Recognition of endoribonuclease YbeY by a minibinder

An aspartate on a strand, with three phenylalanines sharing the surrounding surface, marked the site studied on endoribonuclease YbeY from a Spirochaetaceae bacterium. A 76-residue minibinder met this site with both helices and strands. All structures and affinities were predicted, and none was tested by experiment.

Target sequence: MNSVDVTVDDDPDDAPEAAAVARFADTVLQELGIKNWELSLTLCGDRRMKTLNREFRDRDETTDVLSFSQLEGDRPPPVHGTEEEHTVFAGDIVVCLPHARRNAIQFGVDAEEEVKRLIVHGVLHLAGYEHGDNSSEQPMLREQERLVSRLTEERLT

Starting binder, the first parent sequence: MSEERRRELRRLFEEIFEELRRQGLARVVSEDDEIVVIEIEAEVYRKYLDLRLIFRGLWAYIYRKDGKYTLYVVKR

Co-folded model of the target and the binder:
């Protein structure tokens, strides 16, 4: 069983329904065979995203999505109660809704589809997929587009 | 992340953690020369994105059990 906690931060205009977003993200996790995850997903505006990107990525600009994994530390810790009965805090995904809308306009796609794509992208990063050489043949990019296509009927409203 | 930013995050972590300890919302579980192990009430850790991001820069491992998160924070 997974748990997706959705927060709307910085009061972005026309935010999707938090429950629908949580349901979509949970469906993505199920499609990937992921179990026992806690996932935090934040929908925010440009100002919040610029602040986060500056403070945690050393870039003074907005971006469309950030993910912060809690599963991939720099060294393995001593093992204490790490068996599969624990719920794992997978990390945080932050989506900038105004940036996603600008992306959608630029790419000629629906705004809702772009938001779904960014959510899928964030989940795949937390799941350990890599986007190494920016090749369209990378497993992550193929899986991202497969999931977006498969889940096209899922609504965020 | 720059070394200066890491030092700033550590100062923020220490301030926040001490306040949480004073409120009974966090504690030190164990500590040696390299690692301090802390517990934080799960509802507190889940509520604040900035808290999680500050702490993320400093821990090596995290898990949740019995309504608390346990974090292994590297001391260097």
């Amino acid at each position: 069983m997974n748990s997706v906690d959705v927060t709307v931060d910085d009061d972005p205009d026309d935010a999707p329904e938090a429950a629908a977003v949580a349901r979509f993200a949970d469906t993505v996790l199920q499609e990937l065979g992921i179990k026992n995850w806690e996932l935090s997903l934040t929908l925010c505006g440009d100002r919040r995203m610029k602040t986060l990107n500056r403070e945690f990525r050393d870039r003074d600009e907005t971006t469309d999505v950030l993910s912060f994994s809690q599963l991939e530390g720099d060294r393995p810790p001593p093992v204490h109660g790490t068996e599969e009965e624990h719920t794992v805090f997978a990390g945080d995904i932050v989506v900038c809704l105004p940036h996603a809308r600008r992306n959608a306009i630029q790419f000629g796609v629906d705004a809702e589809e772009e938001v779904k794509r960014l959510i899928v992208h964030g989940v795949l990063h937390l799941a350990g997929y890599e986007h190494g050489d920016n090749s369209s043949e990378q497993p992550m990019l193929r899986e991202q587009e497969r999931l977006v296509s498969r889940l096209t009927e899922e609504r965020l409203t | 992340m720059s070394e200066e930013r890491r030092r700033e995050l550590r100062r923020l972590f220490e301030e926040i953690f001490e306040e949480l300890r004073r409120q009974g919302l966090a504690r030190v579980v164990s500590e040696d020369d390299e690692i301090v192990v802390i517990e934080i009430e799960a509802e507190v850790y889940r509520k604040y994105l900035d808290l999680r991001l500050i702490f993320r820069g400093l821990w090596a491992y995290i898990y949740r059990k019995d309504g608390k998160y346990t974090l292994y924070v590297v001391k260097r």

The first variant combined p.Asp50Ser in the binder's third helix with p.Tyr63Ile in its third strand. The aspartate had formed a salt bridge with target Arg48, and the tyrosine had rested on target His86. Predicted affinity was lower. No reliable binding pose emerged, so neither mutation could be singled out.

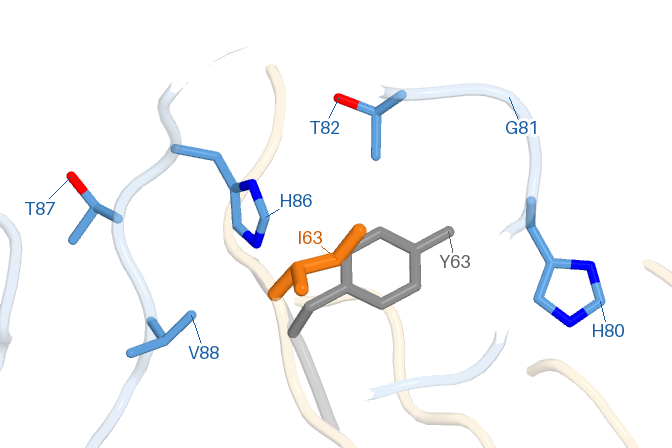
p.Tyr63Ile near target His86 and Val88, with the old side chain gray, the new one orange and target residues blue. Each close-up shows one of several predicted models, with close polar atoms joined by dashes; the text follows the consensus of the predictions, so the two can differ.

Next, p.Arg46Gln and p.Arg52Met neutralized two binder arginines. Arg46, in the second helix, had paired with target Glu38, while Arg52, in the third, had paired with target Asp92, hydrogen-bonded to Ser40 and touched Phe89. The variant had lower predicted affinity and an uncertain placement, plausibly because two target carboxylates lost their partners.

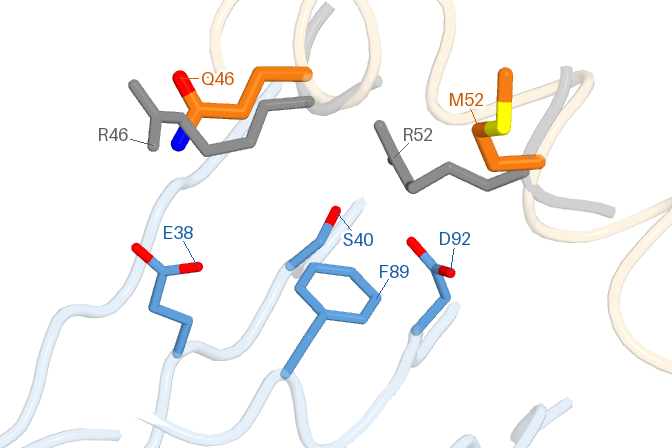
p.Arg46Gln and p.Arg52Met overlaid on the parent pose, with target Glu38, Ser40, Phe89 and Asp92.

The mutations p.Asp50Asn, p.Leu53Ile and p.Val74Phe altered the partner of target Arg48, a third-helix leucine lying against target Phe56 and Phe68, and a fourth-strand valine grazing target Arg75. Predicted affinity was again lower. The complex was too uncertain to show whether charge or shape was responsible.

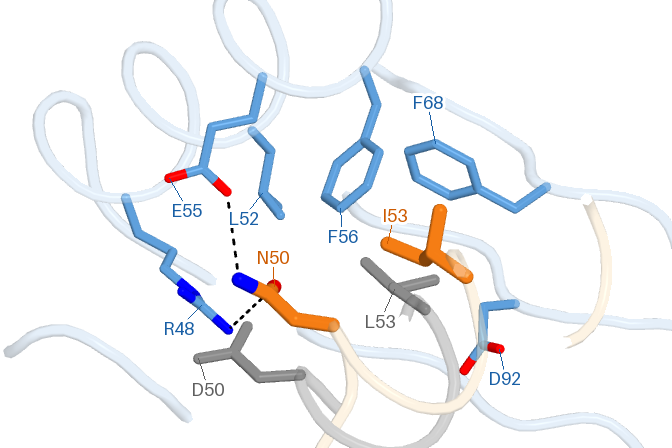
p.Leu53Ile and p.Asp50Asn among target Arg48, Phe56 and Phe68.

In p.Ile38Val with p.Val74Ile, two strand residues changed by one carbon each; only the valine had brushed the target. Predicted affinity was about the same, and the parent sequence was retained. Neither replacement made steady contact, suggesting that both positions were peripheral.

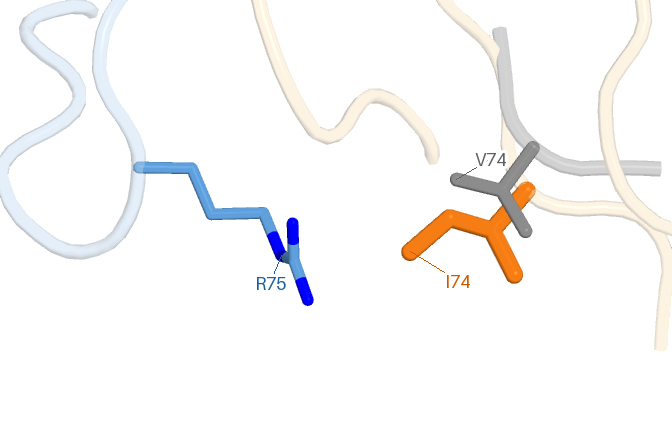
p.Val74Ile beside target Arg75.

The pair p.Trp59Gly and p.Tyr72Gln replaced a loop tryptophan that touched target Gln70 and a fourth-strand tyrosine that met target Pro78 and His80. Predicted affinity hardly moved, and neither mutation was kept. Glycine made no lasting contact, while glutamine still reached Pro78. These rings apparently added little against the target's long loop.

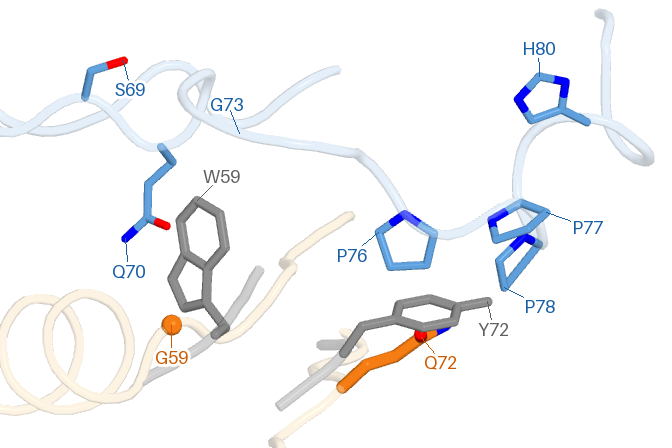
p.Tyr72Gln and p.Trp59Gly near target Gln70, Pro78 and His80.

Another variant carried p.Phe55Leu and p.Arg56Ala in the third helix and p.Thr70Ile in the fourth strand. Only the arginine had steady contacts, lying against target Ser69 and Gln70 and hydrogen-bonding to the Ser69 backbone. Predicted affinity was much higher, and this became the parent sequence. Binder Ala56 now met target Phe68, Leu55 grazed target Gln70, and Ile70 had no steady contact. Elsewhere, binder Leu53 reached target Leu52, Tyr61 reached target Val88, and Ile62 formed a backbone-to-backbone hydrogen bond with target Phe89, although binder Arg46 lost its salt bridge. The small alanine may have allowed closer seating, but its effect was not isolated.

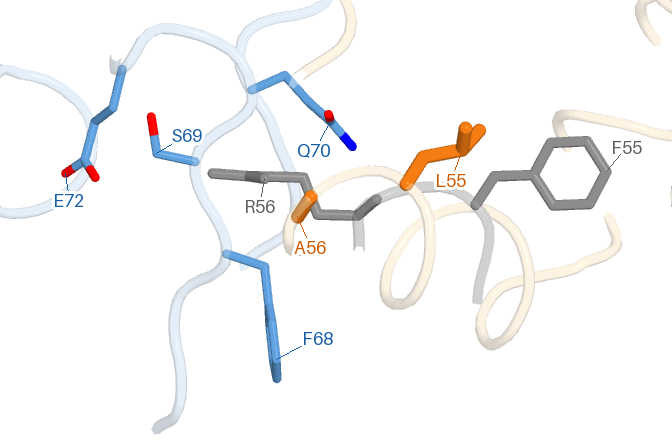
p.Arg56Ala and p.Phe55Leu beside target Phe68, Ser69 and Gln70.

On this background, p.Leu49Phe and p.Leu53Phe enlarged two third-helix leucines. Both had touched target Asp92, and the second also met target Leu52, Phe56 and Phe68. Predicted affinity was far lower, with no dependable pose. Two rigid rings may have crowded the helix face.

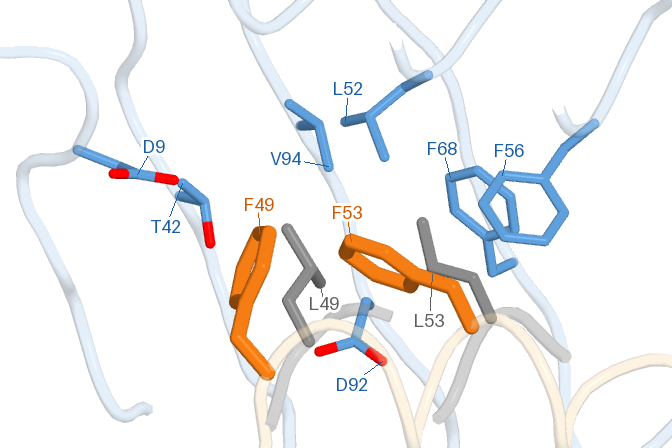
p.Leu53Phe and p.Leu49Phe with target Leu52, Phe56, Phe68 and Asp92.

The set p.Arg5Trp, p.Leu49Tyr and p.Arg64Ser changed a first-helix arginine bonded to the backbone of target Glu55, the leucine over target Asp92, and a third-strand arginine skimming target Glu38 and Thr87. Much lower predicted affinity followed. Tryptophan found target Phe56 and serine made a backbone hydrogen bond with Thr87, but tyrosine made only glancing contacts. Packing was lost between binder Arg52 and target Asp92, and between binder Leu53 and target Leu52, again suggesting excess bulk at position 49.

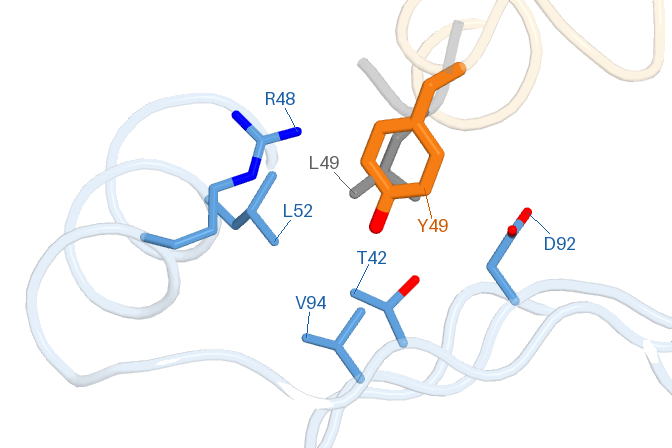
p.Leu49Tyr among target Thr42, Arg48, Leu52, Asp92 and Val94.

Then p.Leu53Phe was joined by p.Ala56Thr and p.Tyr63Met. The leucine and alanine had shared target Phe68, and the tyrosine had touched target Pro78 and His86. Predicted affinity was markedly lower, and the binder could not be placed reliably. Larger side chains around Phe68 were one possible cause.

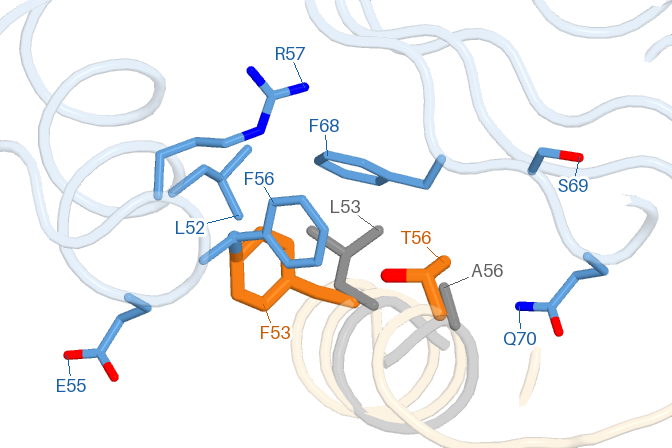
p.Leu53Phe and p.Ala56Thr near target Phe56, Phe68 and Ser69.

Within the third helix, p.Arg52Gly, p.Ile54Val and p.Ala56Glu replaced residues contacting target Asp92, Phe56 and Phe68, respectively. The result was far lower predicted affinity and no trustworthy pose. Glycine could not supply the salt bridge and may have loosened the helix, while glutamate put charge at a nonpolar contact.

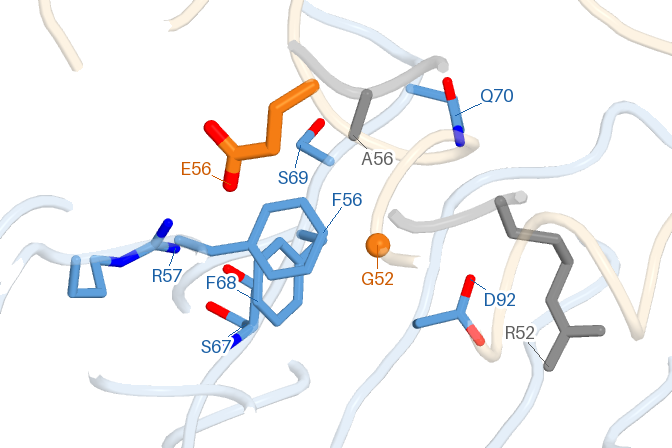
p.Arg52Gly and p.Ala56Glu overlaid on the parent pose, with target Phe68, Gln70 and Asp92.

The mutation p.Leu53Ile returned with p.Tyr61Leu and p.Ile62Met in the third strand, where tyrosine had touched target Pro78 and Val88, and isoleucine target Gln70 and Phe89. Predicted affinity was much lower. Binder Ile53 kept target Phe56 and Phe68 but missed Leu52 and Asp92, and binder Leu61 kept only Pro78. Methionine touched Phe89 without the backbone hydrogen bond. Both helix and strand seemed to fit less closely.

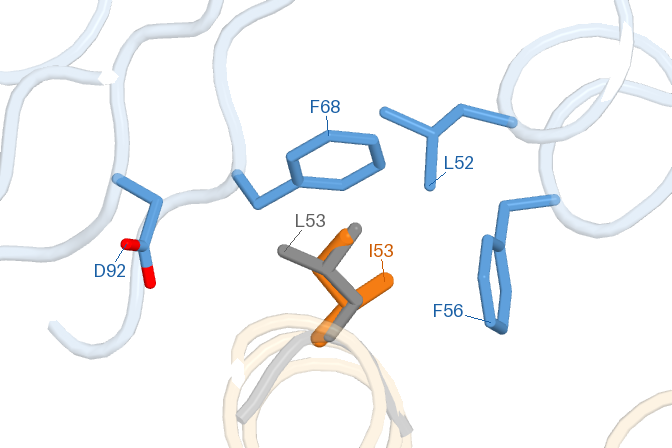
p.Leu53Ile with target Leu52, Phe56, Phe68 and Asp92.

A further variant paired p.Leu53Phe, at the target's Phe56 and Phe68 patch, with p.Tyr61Gln, at its Pro78 and Val88. Here too predicted affinity was far lower. Phenylalanine retained the leucine's partners and added target Val94, but glutamine touched only target Pro77, and binder Arg52 lost its packing against target Asp92. The added contact may have come at a neighbor's expense.

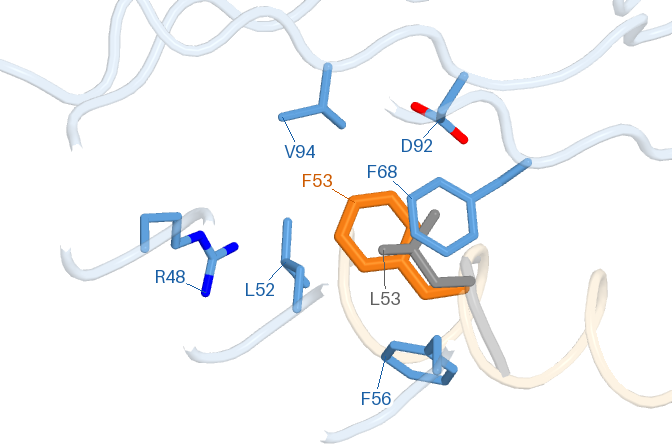
p.Leu53Phe among target Leu52, Phe56, Phe68, Asp92 and Val94.

The mutations p.Leu12Arg and p.Tyr45Phe altered a first-helix leucine without steady target contact and a second-helix tyrosine resting on target Phe89. Predicted affinity was higher, and both entered the parent sequence. Arginine formed a salt bridge with target Glu55, while phenylalanine preserved the Phe89 contact. The new charge pair, the less polar ring or both could have helped.

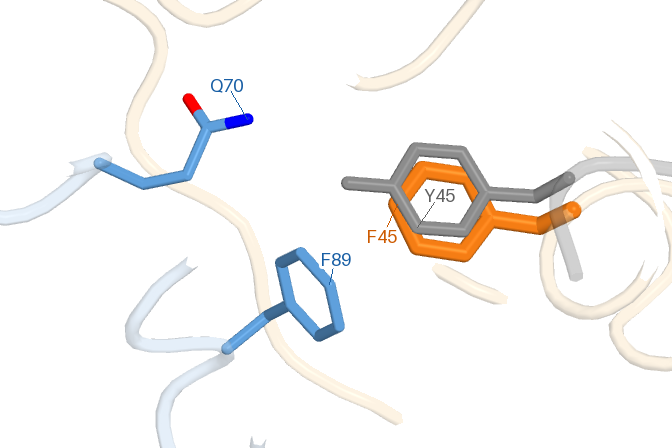
p.Tyr45Phe beside target Gln70 and Phe89.

Two strand isoleucines were changed by p.Ile35Phe and p.Ile62Val; the first had touched target Pro76, the second target Gln70 and Phe89. Predicted affinity was essentially unchanged, so the parent sequence stood. Phenylalanine met target Arg75 and Pro78. Valine kept its predecessor's contacts and backbone hydrogen bond, suggesting that either beta-branched residue suited this strand.

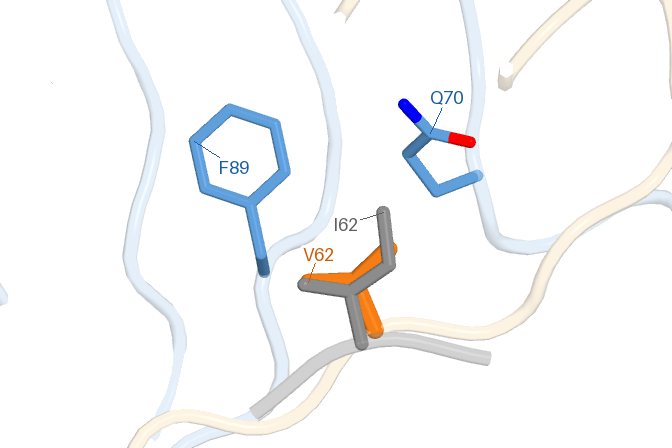
p.Ile62Val with target Gln70 and Phe89.

Together, p.Leu53Lys, p.Trp59Leu and p.Tyr61Leu replaced the leucine at the aromatic patch, a tryptophan now lying along target Gly73 to Arg75, and a tyrosine contacting target Pro78, His86 and Val88. Predicted affinity was sharply lower. Lysine still touched target Phe56 and Phe68 and paired with Glu55, but binder Arg12 lost that salt bridge. Binder Leu59 had no steady partner, and Leu61 shifted to target Pro76 and Pro77. Charge in a hydrophobic patch and reduced loop coverage were both plausible costs.

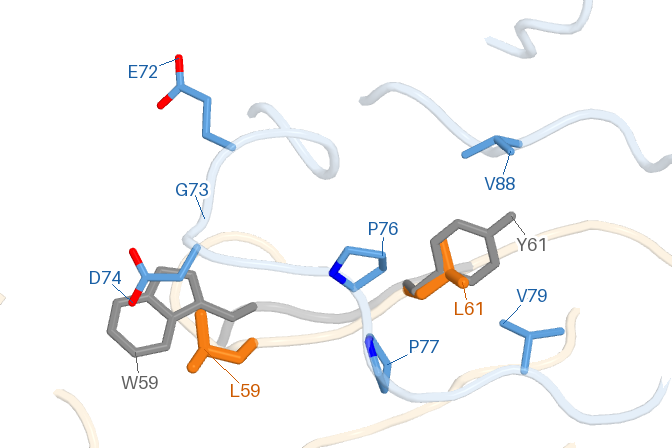
p.Tyr61Leu and p.Trp59Leu near target Gly73, Pro76, Pro77 and Val88.

The combination p.Leu9Glu, p.Phe45Tyr and p.Ala56Glu changed one residue in each helix, previously touching target Phe56, Phe89 and Phe68, respectively. Predicted affinity was lower. Binder Glu9 only grazed Phe56, and tyrosine stayed on Phe89. Binder Glu56 kept Phe68, paired with target Arg57 and bonded to the target Ser69 backbone. These polar gains perhaps failed to repay the cost of stripping water from carboxylates.

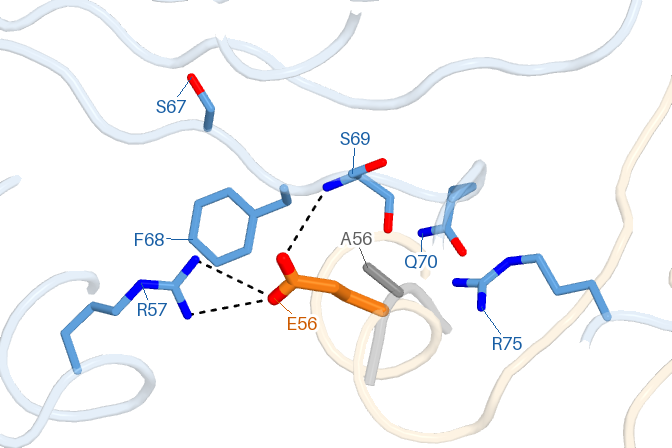
p.Ala56Glu beside target Arg57, Phe68 and Ser69.

The best design carried p.Leu12Arg, p.Tyr45Phe, p.Phe55Leu, p.Arg56Ala and p.Thr70Ile. Its interface was modelled with confidence, and its predicted affinity was much higher than that of the starting binder.

Final sequence: MSEERRRELRRRFEEIFEELRRQGLARVVSEDDEIVVIEIEAEVFRKYLDLRLILAGLWAYIYRKDGKYILYVVKR

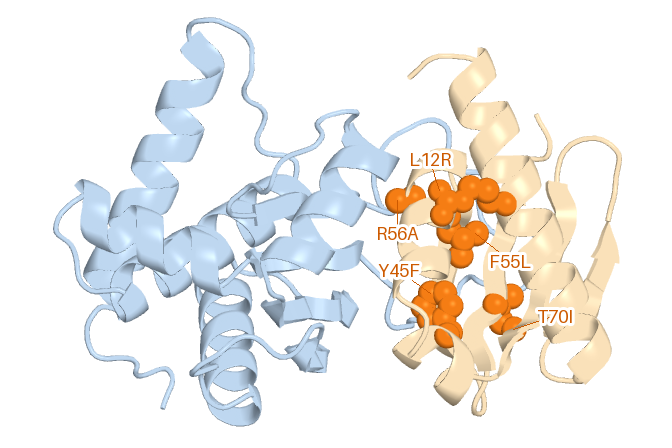
The final complex, with the target pale blue, the binder pale orange and side chains differing from the start as orange spheres.

Although mutations were always tested in groups, the predictions favored a closely fitted third helix on the binder: Arg52 and Leu49 at target Asp92, Asp50 opposite target Arg48, Leu53 against target Leu52, Phe56 and Phe68, and a small Ala56. They also favored binder Tyr61 against the long target loop and isoleucine or valine at 62, backbone-bonded to target Phe89. At the flanks, the preferred binder placed Phe45 on target Phe89, Leu9 on target Phe56 and Arg12 beside target Glu55. They disfavored variants with aromatic bulk at binder positions 49 or 53, isoleucine or lysine at 53, larger polar residues at 56, or the loss of Asp50, Arg52 or Tyr61.